# An antibody Fv against an HxlR-type helix-turn-helix protein

The target is an HTH hxlR-type domain-containing protein from Pseudomonadota, and the sequence used here may cover just one domain of it. The site spans helical residues, a pair of strand segments and the proline-rich loop between those strands, with several basic side chains spread across it.

Target sequence: MDGLLRLISGPWTTFILWQMSQVEKIRFGELKRAVPGISSRVLTERLRKLEGAGLVHREYVPTVPPQVSYSLTKEGWMLRGVLEQMNDVAHKLGLNVPCHMSNSKDAA

Starting Fv: VH: QVQLQQSGPELVRPGVSVKISCKGSGYDFDDSLMHWVKQSHAKSLEWIGVFNTLEDKINYNQKFKGRATMTVDKSSSTAYMELARLTSEDSAIYYCARNLDYFDDDKDDYYWGQGTSVTVSS VL: DIVLTQSPASLAVSLGQRATISCRASESVIINGYNYLNWFQQKPGQPPKLLISAASNLESGVPARFIGSGSGTDFSLNIHPVEEDDTAMYFCQQGRKAPVTFGGGTKLEIK

Modelled complex:
């Protein structure tokens, strides 16, 4: 419990994992757009931590500029049920708006 | 808006070094690739290398490795390229150029400095 | 190194006609569905300007009369209709493998 919470409880980290759980593989730019307000440096830092913990796999193609893609590992996919339960509770608590996509009109 | 401002023209003798600066503004300097490119009299373009400012990694064209040194000063948003042991064949226009440190088909920001003329004469 | 061969080296085109510039790579520049092939325009006394990325993606603010096409090793830049402002050098560039390389350039002149 404690070790997992230290990995996933930081700012942005749980939402990054939620976004990654919605697709098989995601490009860096696509993931950055799915987490509005995050900087490239913070996103990189969070993904490096998750990669080092074995929850995320980084595909790096050394082109110029590089192609960088991310996916959940088998271990990362074990969090899917936890993330889904968190989403279900958010709906029950009246926090049922997925982070900024479904209420863009209200954000204006 | 993205702007790259390079240092002024250089007139130097053979055998010395030159150091060209490139100051960036209007973008996150720490989240991009800074390229250096030589353009000779024949108008041909030759890549010297790239500095990845996010990862602090450098990739030199082997042709320039050992003569070219690329550095950055993140606090001033300035990139530098130093070329050693100059000959008359190094007389050219040198450009810095910036793009993103990852490929993204929605955004392809590739901006060039105004160029720095280097003349090597005896 | 990936060699980019541009042709023609120069061409003169009447106003309103079509200009076609080709770029051939010595090896494929595509990986994971992306062509690492850019087109740059360089007007006299100016630095290069990006026109087209990923072989066919038109850059913001570039007129739609510039059309990039091709994949893998064979690419073309079409300009139709050609306007006086198009007088420039045109370069293809690959980033599939370091070192980044450029084509030899094509000088476009308006008759």

All structures and binding effects described here are computed, and only experiments could confirm them. Numbering runs sequentially along each chain and follows no antibody scheme. Binder residues carry a VH or VL label, and unlabelled residues belong to the target.

In the starting model, the VH loops face K32, R33, R41 and R58 with acidic side chains, while CDR-L1 and CDR-L3 gather around the stretch from V61 to Q67. Each mutant is made from the working design, the best one so far, and compared with it.

## CDR-H3 and CDR-L1

VH D106E lengthens a CDR-H3 aspartate that forms a salt bridge with R33. The mutation is predicted to improve binding, and it enters the working design. The glutamate keeps the bridge and also lies against the arginine, while VL Y34 gains a hydrogen bond to R27. The extra methylene probably lets the side chain run alongside R33 without giving up the charge pairing.

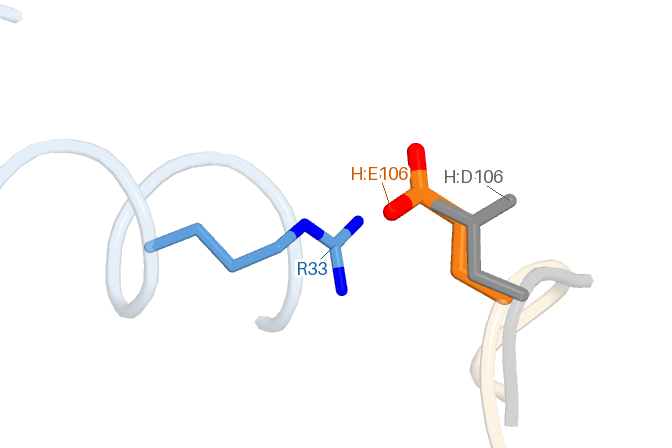
VH D106E beside R33, with the old side chain in gray, the new one in orange and the target in blue. In every panel, a dashed line is a polar contact in that particular model; a bond that most other predictions lack is treated as absent in the text.

VL L37M changes a CDR-L1 leucine that has no consistent contact with the target. The modelled interface is essentially unchanged, so the leucine stays. Methionine makes no steady contact either, as one might expect of a conservative swap away from the binding surface.

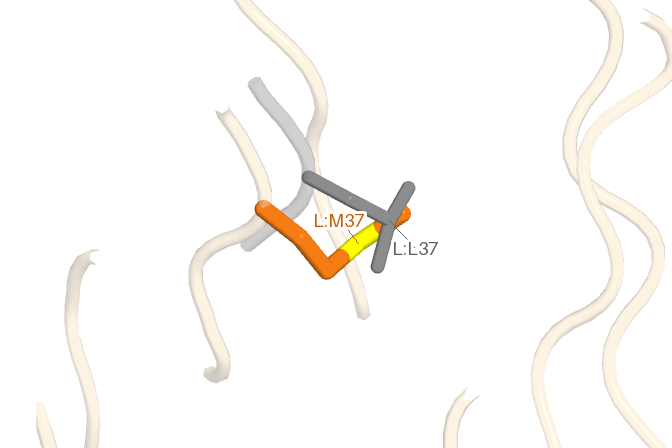
VL L37M, with no target residue near enough to be drawn.

VH N99W puts tryptophan in place of a CDR-H3 asparagine that only grazes P65. This is predicted to destabilize the complex severely, and it is dropped. The mutant has no reliable modelled binding mode, so its contacts cannot be read. A plausible explanation is that the base of CDR-H3 lacks room for an indole so close to the target loop.

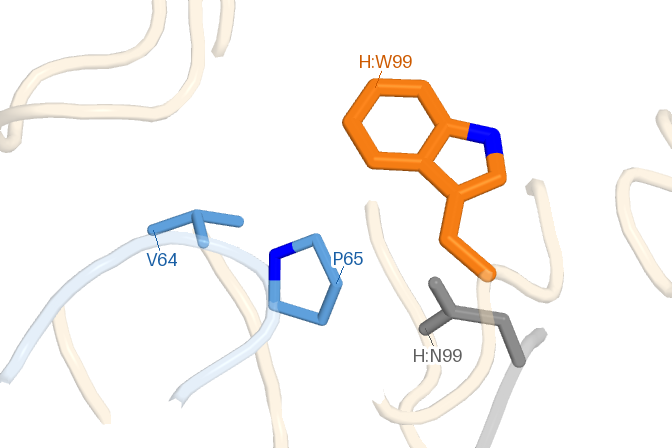
VH N99W with target residues V64 and P65.

VL I31N replaces an isoleucine that rests against V61 and hydrogen-bonds to Q67 through its backbone. The modelled interface deteriorates, and isoleucine is retained. The asparagine preserves the backbone bond but sits against T63 instead of V61, and VH F103 picks up contact with P65. Losing the hydrophobic pairing with V61 is the likely cost, since a small amide is a poor partner for valine.

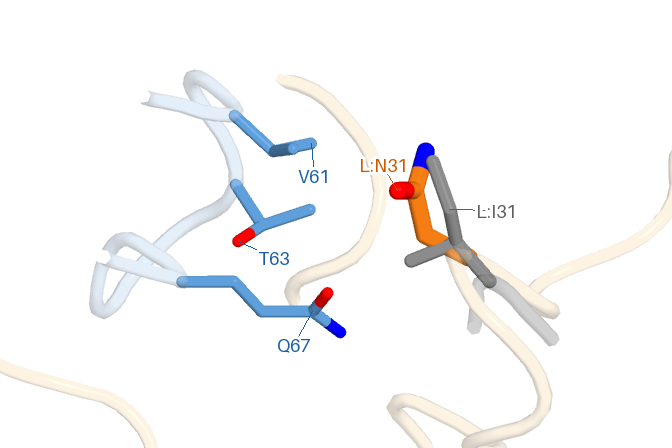
VL I31N with V61, T63 and Q67.

## The VH loops around P65, F28 and R58

VH D101E extends a CDR-H3 aspartate that brushes P65 and P66. Predicted binding hardly moves, and the mutation is not kept. The glutamate reaches S40 with a hydrogen bond and VH Y102 gains contact with V68, but the salt bridge between VH D105 and R27 disappears. These gains and losses may simply cancel.

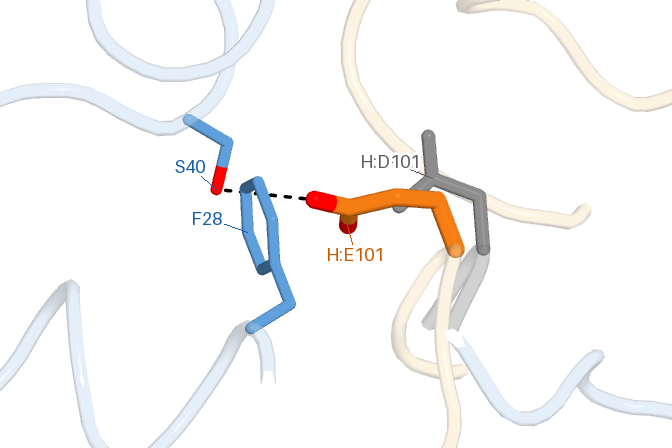
VH D101E with F28 and S40.

VH L33Y enlarges the CDR-H1 leucine that lies against P65. It is predicted to impair binding and is set aside. The tyrosine covers both P65 and P66, VH N99 moves against P65, and a salt bridge from VH D31 to K32 shows up. However, the main-chain hydrogen bond between VH F103 and P66 is lost, as are the VL I31 backbone bond to Q67 and the close fit of VH E106 against R33. The larger ring seems to gain local contact by unseating its neighbours.

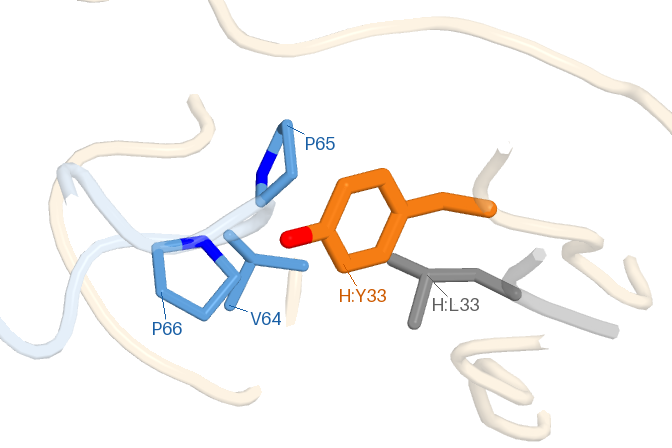
VH L33Y with V64, P65 and P66.

VH Y102F removes the hydroxyl from a CDR-H3 tyrosine nestled against F28 and G29. The mutant is predicted to diminish binding, so tyrosine remains. The Fv shifts on the target, leaving the phenylalanine only loosely near S40, P65 and P66. VH F103 moves onto F28 and loses both its P66 backbone bond and its Q67 contact. VH D105 settles against R27, and VH D104 loses its salt bridge to R33. The hydroxyl may help set the position of the whole loop, although the tyrosine shows no hydrogen bond to the target in this working design.

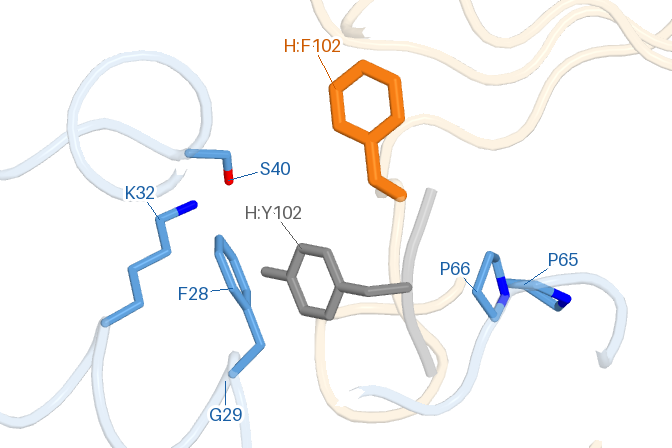
VH Y102F with F28, G29, K32, S40, P65 and P66.

VH E55D shortens a CDR-H2 glutamate that forms salt bridges with R48 and R58. The predicted stability of the complex is about the same, and glutamate stays. The aspartate has no lasting contact with the target, so those bridges apparently contribute little. Exposed ion pairs often gain barely more than they pay in desolvation.

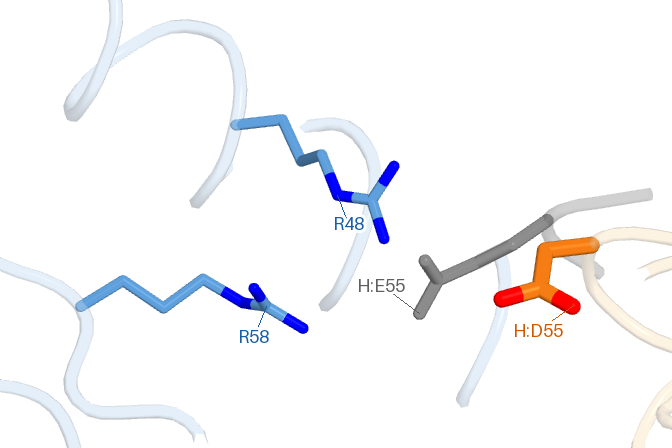
VH E55D with R48 and R58.

VH D101V exchanges the aspartate at the edge of P65 and P66 for a small, branched hydrophobic residue. The modelled interface improves greatly, and this mutant becomes the working design. Valine itself still only skims the prolines, and the contact changes are elsewhere. VH Y102 hydrogen-bonds to R58, VH L54 meets S40 and VH D31 bridges to K32, while VL Y34 gives up its bond to R27. Since glutamate brought no benefit here, the likely gain comes from removing a carboxylate from nonpolar surroundings, which may let the loop settle more comfortably.

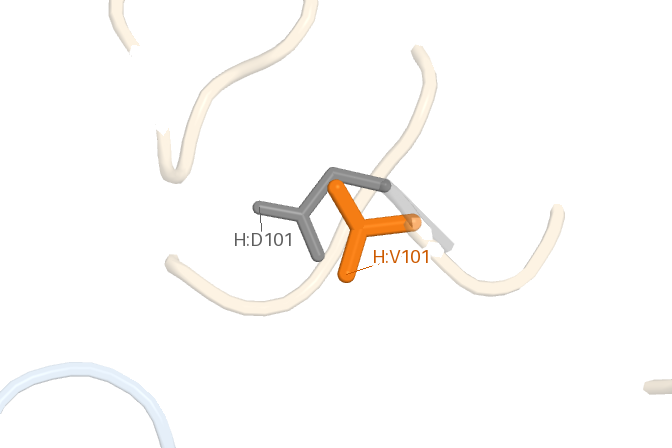
VH D101V, with no target residue close enough to be shown.

VH Y102I replaces the tyrosine, which now contacts F28, P66 and V68 and hydrogen-bonds to R58. The mutation is predicted to destabilize the complex and is not adopted. Isoleucine holds on to F28 and V68 but loses P66 and R58. VH D31 slips off S40 and VH F103 trades R27 for P65, although VH E55 gains a bridge to R48. Taken with the phenylalanine mutant, this suggests that hydrophobic bulk alone cannot stand in for tyrosine.

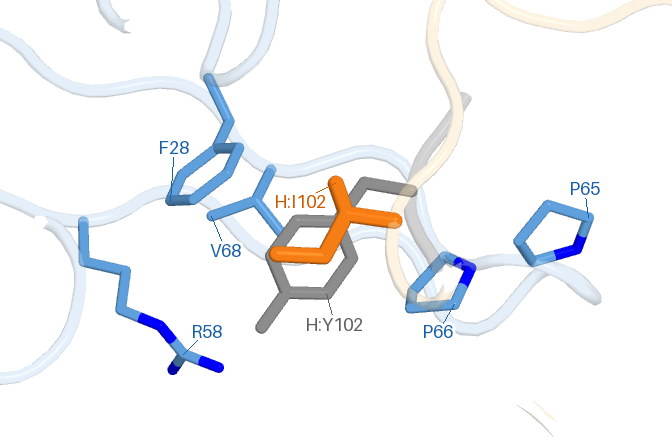
VH Y102I with F28, R58, P65, P66 and V68.

## The margins of CDR-L1 and CDR-H2

VL L37M is now tested alongside VH V101, with the leucine still making no steady target contact. Predicted binding is effectively unaltered, and the working design stands. Methionine again stays clear of the target. VH F103 loses its contact with R27, with no evident penalty.

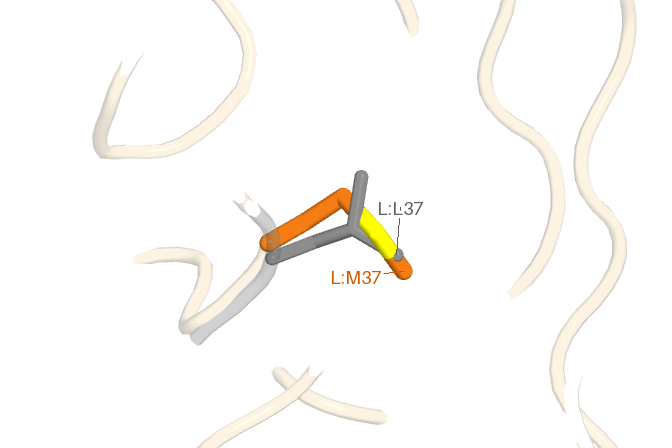
VL L37M in the VH V101 background, with no target residue within drawing range.

VH T53V swaps a hydroxyl for a methyl at a CDR-H2 position with no regular target contact. The modelled interface neither improves nor deteriorates appreciably, so threonine is kept. Valine makes only a glancing approach to R41, probably too slight to matter. An unfavorable approach of VH D105 to E30 also disappears, without a clear benefit.

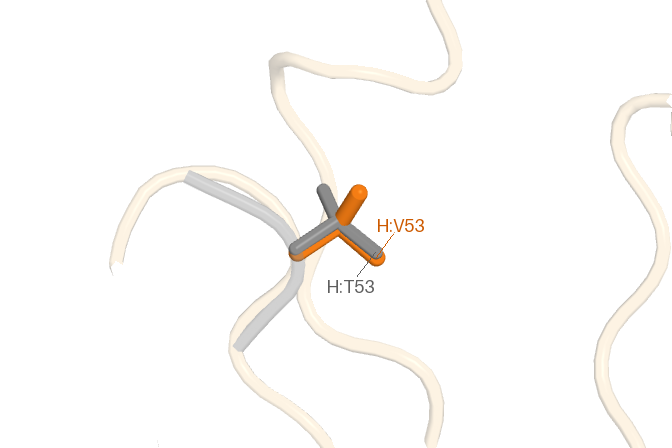
VH T53V, with no target residue near enough to appear.

## Along the V61–V68 stretch and the F28 surface

VH F103Q replaces a phenylalanine that leans on R27 and Q67 and shares a main-chain hydrogen bond with P66. It is predicted to leave binding much as it was, and it is not carried forward. Glutamine keeps the P66 bond and the Q67 contact and hydrogen-bonds to R27, while VH D105 is again no longer close to E30. The position seems to depend more on backbone placement than on an aromatic ring.

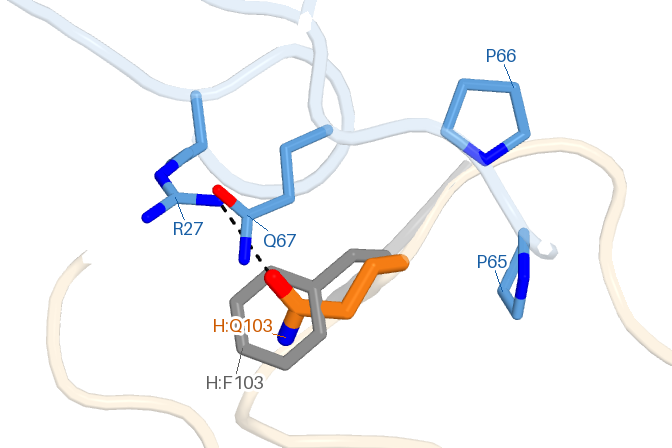
VH F103Q with R27, P65, P66 and Q67.

VL Y36W alters a CDR-L1 tyrosine that spreads across T63, V64, P65 and Q67, with hydrogen bonds to T63 and the backbone of P65. No real change in stability is predicted, and tyrosine stays. Tryptophan covers the same residues without those hydrogen bonds, and here too the VH D105 approach to E30 is absent. A broad aromatic face may be the main requirement, or the larger ring may make up for the missing bonds.

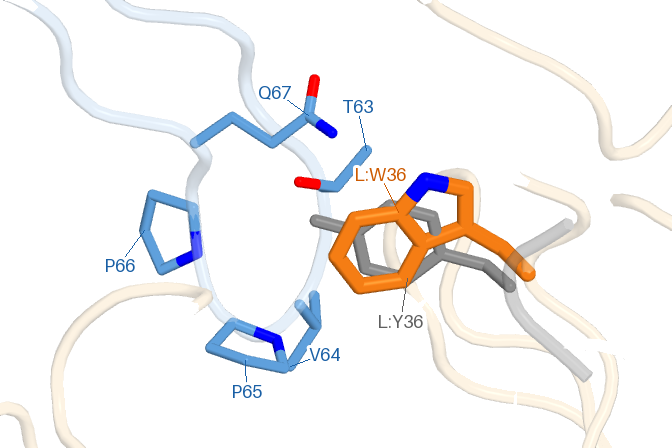
VL Y36W with T63, V64, P65, P66 and Q67.

VH V101A trims the valine that skims P65 and P66. The modelled interface holds about level, leaving valine in the working design. Alanine touches the prolines just as lightly. VH L54 gains F28, and VH Y102 moves toward G29, giving up P66, V68 and its bond to R58. This supports the idea that shedding the charge at VH 101 matters more than the shape of valine. It also suggests that the R58 bond is dispensable.

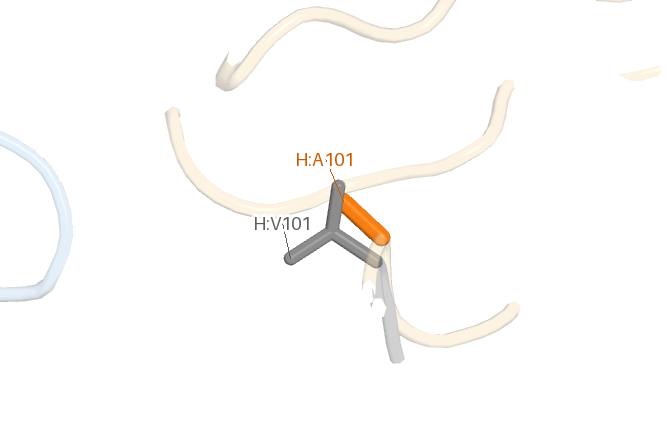
VH V101A, with no target residue close enough to be included.

VH Y102R puts a positive charge in place of the tyrosine that contacts F28, P66, V68 and R58. It is predicted to diminish binding sharply and is discarded. Arginine still reaches F28 and V68 but loses P66 and the R58 bond. VH K57 ends up near the like-charged R58, and VH D31 loses both K32 and S40. VH F103 exchanges its packing against R27 for a backbone bond to it and contact with P65. Like the other replacements, arginine lacks the phenol group, and its charge probably adds repulsion on this basic surface.

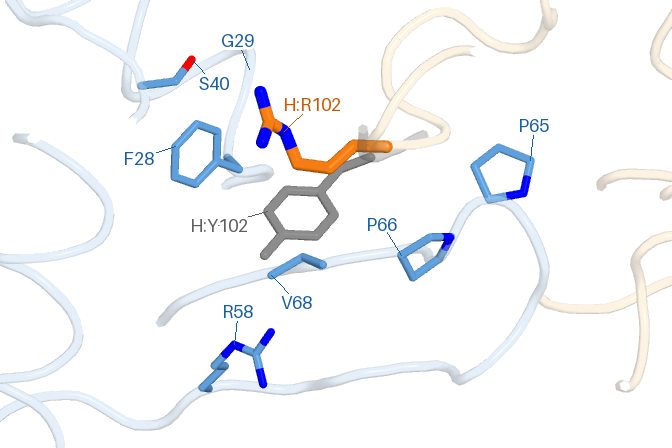
VH Y102R with F28, G29, S40, R58, P65, P66 and V68.

## What this target asks of a binder

The best design overall is VH D101V/D106E. It is predicted to bind far better than the starting Fv, and its interface is modelled with confidence.

Final Fv: VH: QVQLQQSGPELVRPGVSVKISCKGSGYDFDDSLMHWVKQSHAKSLEWIGVFNTLEDKINYNQKFKGRATMTVDKSSSTAYMELARLTSEDSAIYYCARNLVYFDDEKDDYYWGQGTSVTVSS VL: DIVLTQSPASLAVSLGQRATISCRASESVIINGYNYLNWFQQKPGQPPKLLISAASNLESGVPARFIGSGSGTDFSLNIHPVEEDDTAMYFCQQGRKAPVTFGGGTKLEIK

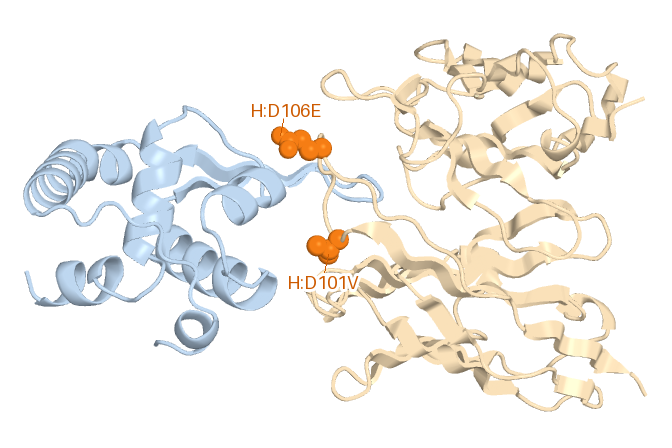
The final complex, with the target in pale blue, the Fv in pale orange and the side chains that differ from the start as orange spheres.

The predictions favor a snug, uncharged cradle for the stretch from V61 to V68. That means a hydrophobic residue at VL 31 against V61, a broad aromatic at VL 36 across the loop, and leucine rather than tyrosine at VH 33 against P65. Main-chain hydrogen bonds from VL G95 to V64 and from VH 103 to P66 complete the grip, with either phenylalanine or glutamine accepted at VH 103. In CDR-H3, the models prefer a small, nonpolar residue at VH 101 and tyrosine at VH 102 against F28.

Acidic residues meet the surrounding basic side chains: VH D30 pairs with R41, VH D31 with K32, VH D105 with R27, and VH D104 and VH E106 with R33. Glutamate is favored over aspartate at VH 106, whereas the salt bridging from VH E55 appears optional. The predictions argue against tryptophan at VH 99, a carboxylate at VH 101, asparagine at VL 31 and every tested replacement of VH Y102, above all the positively charged one.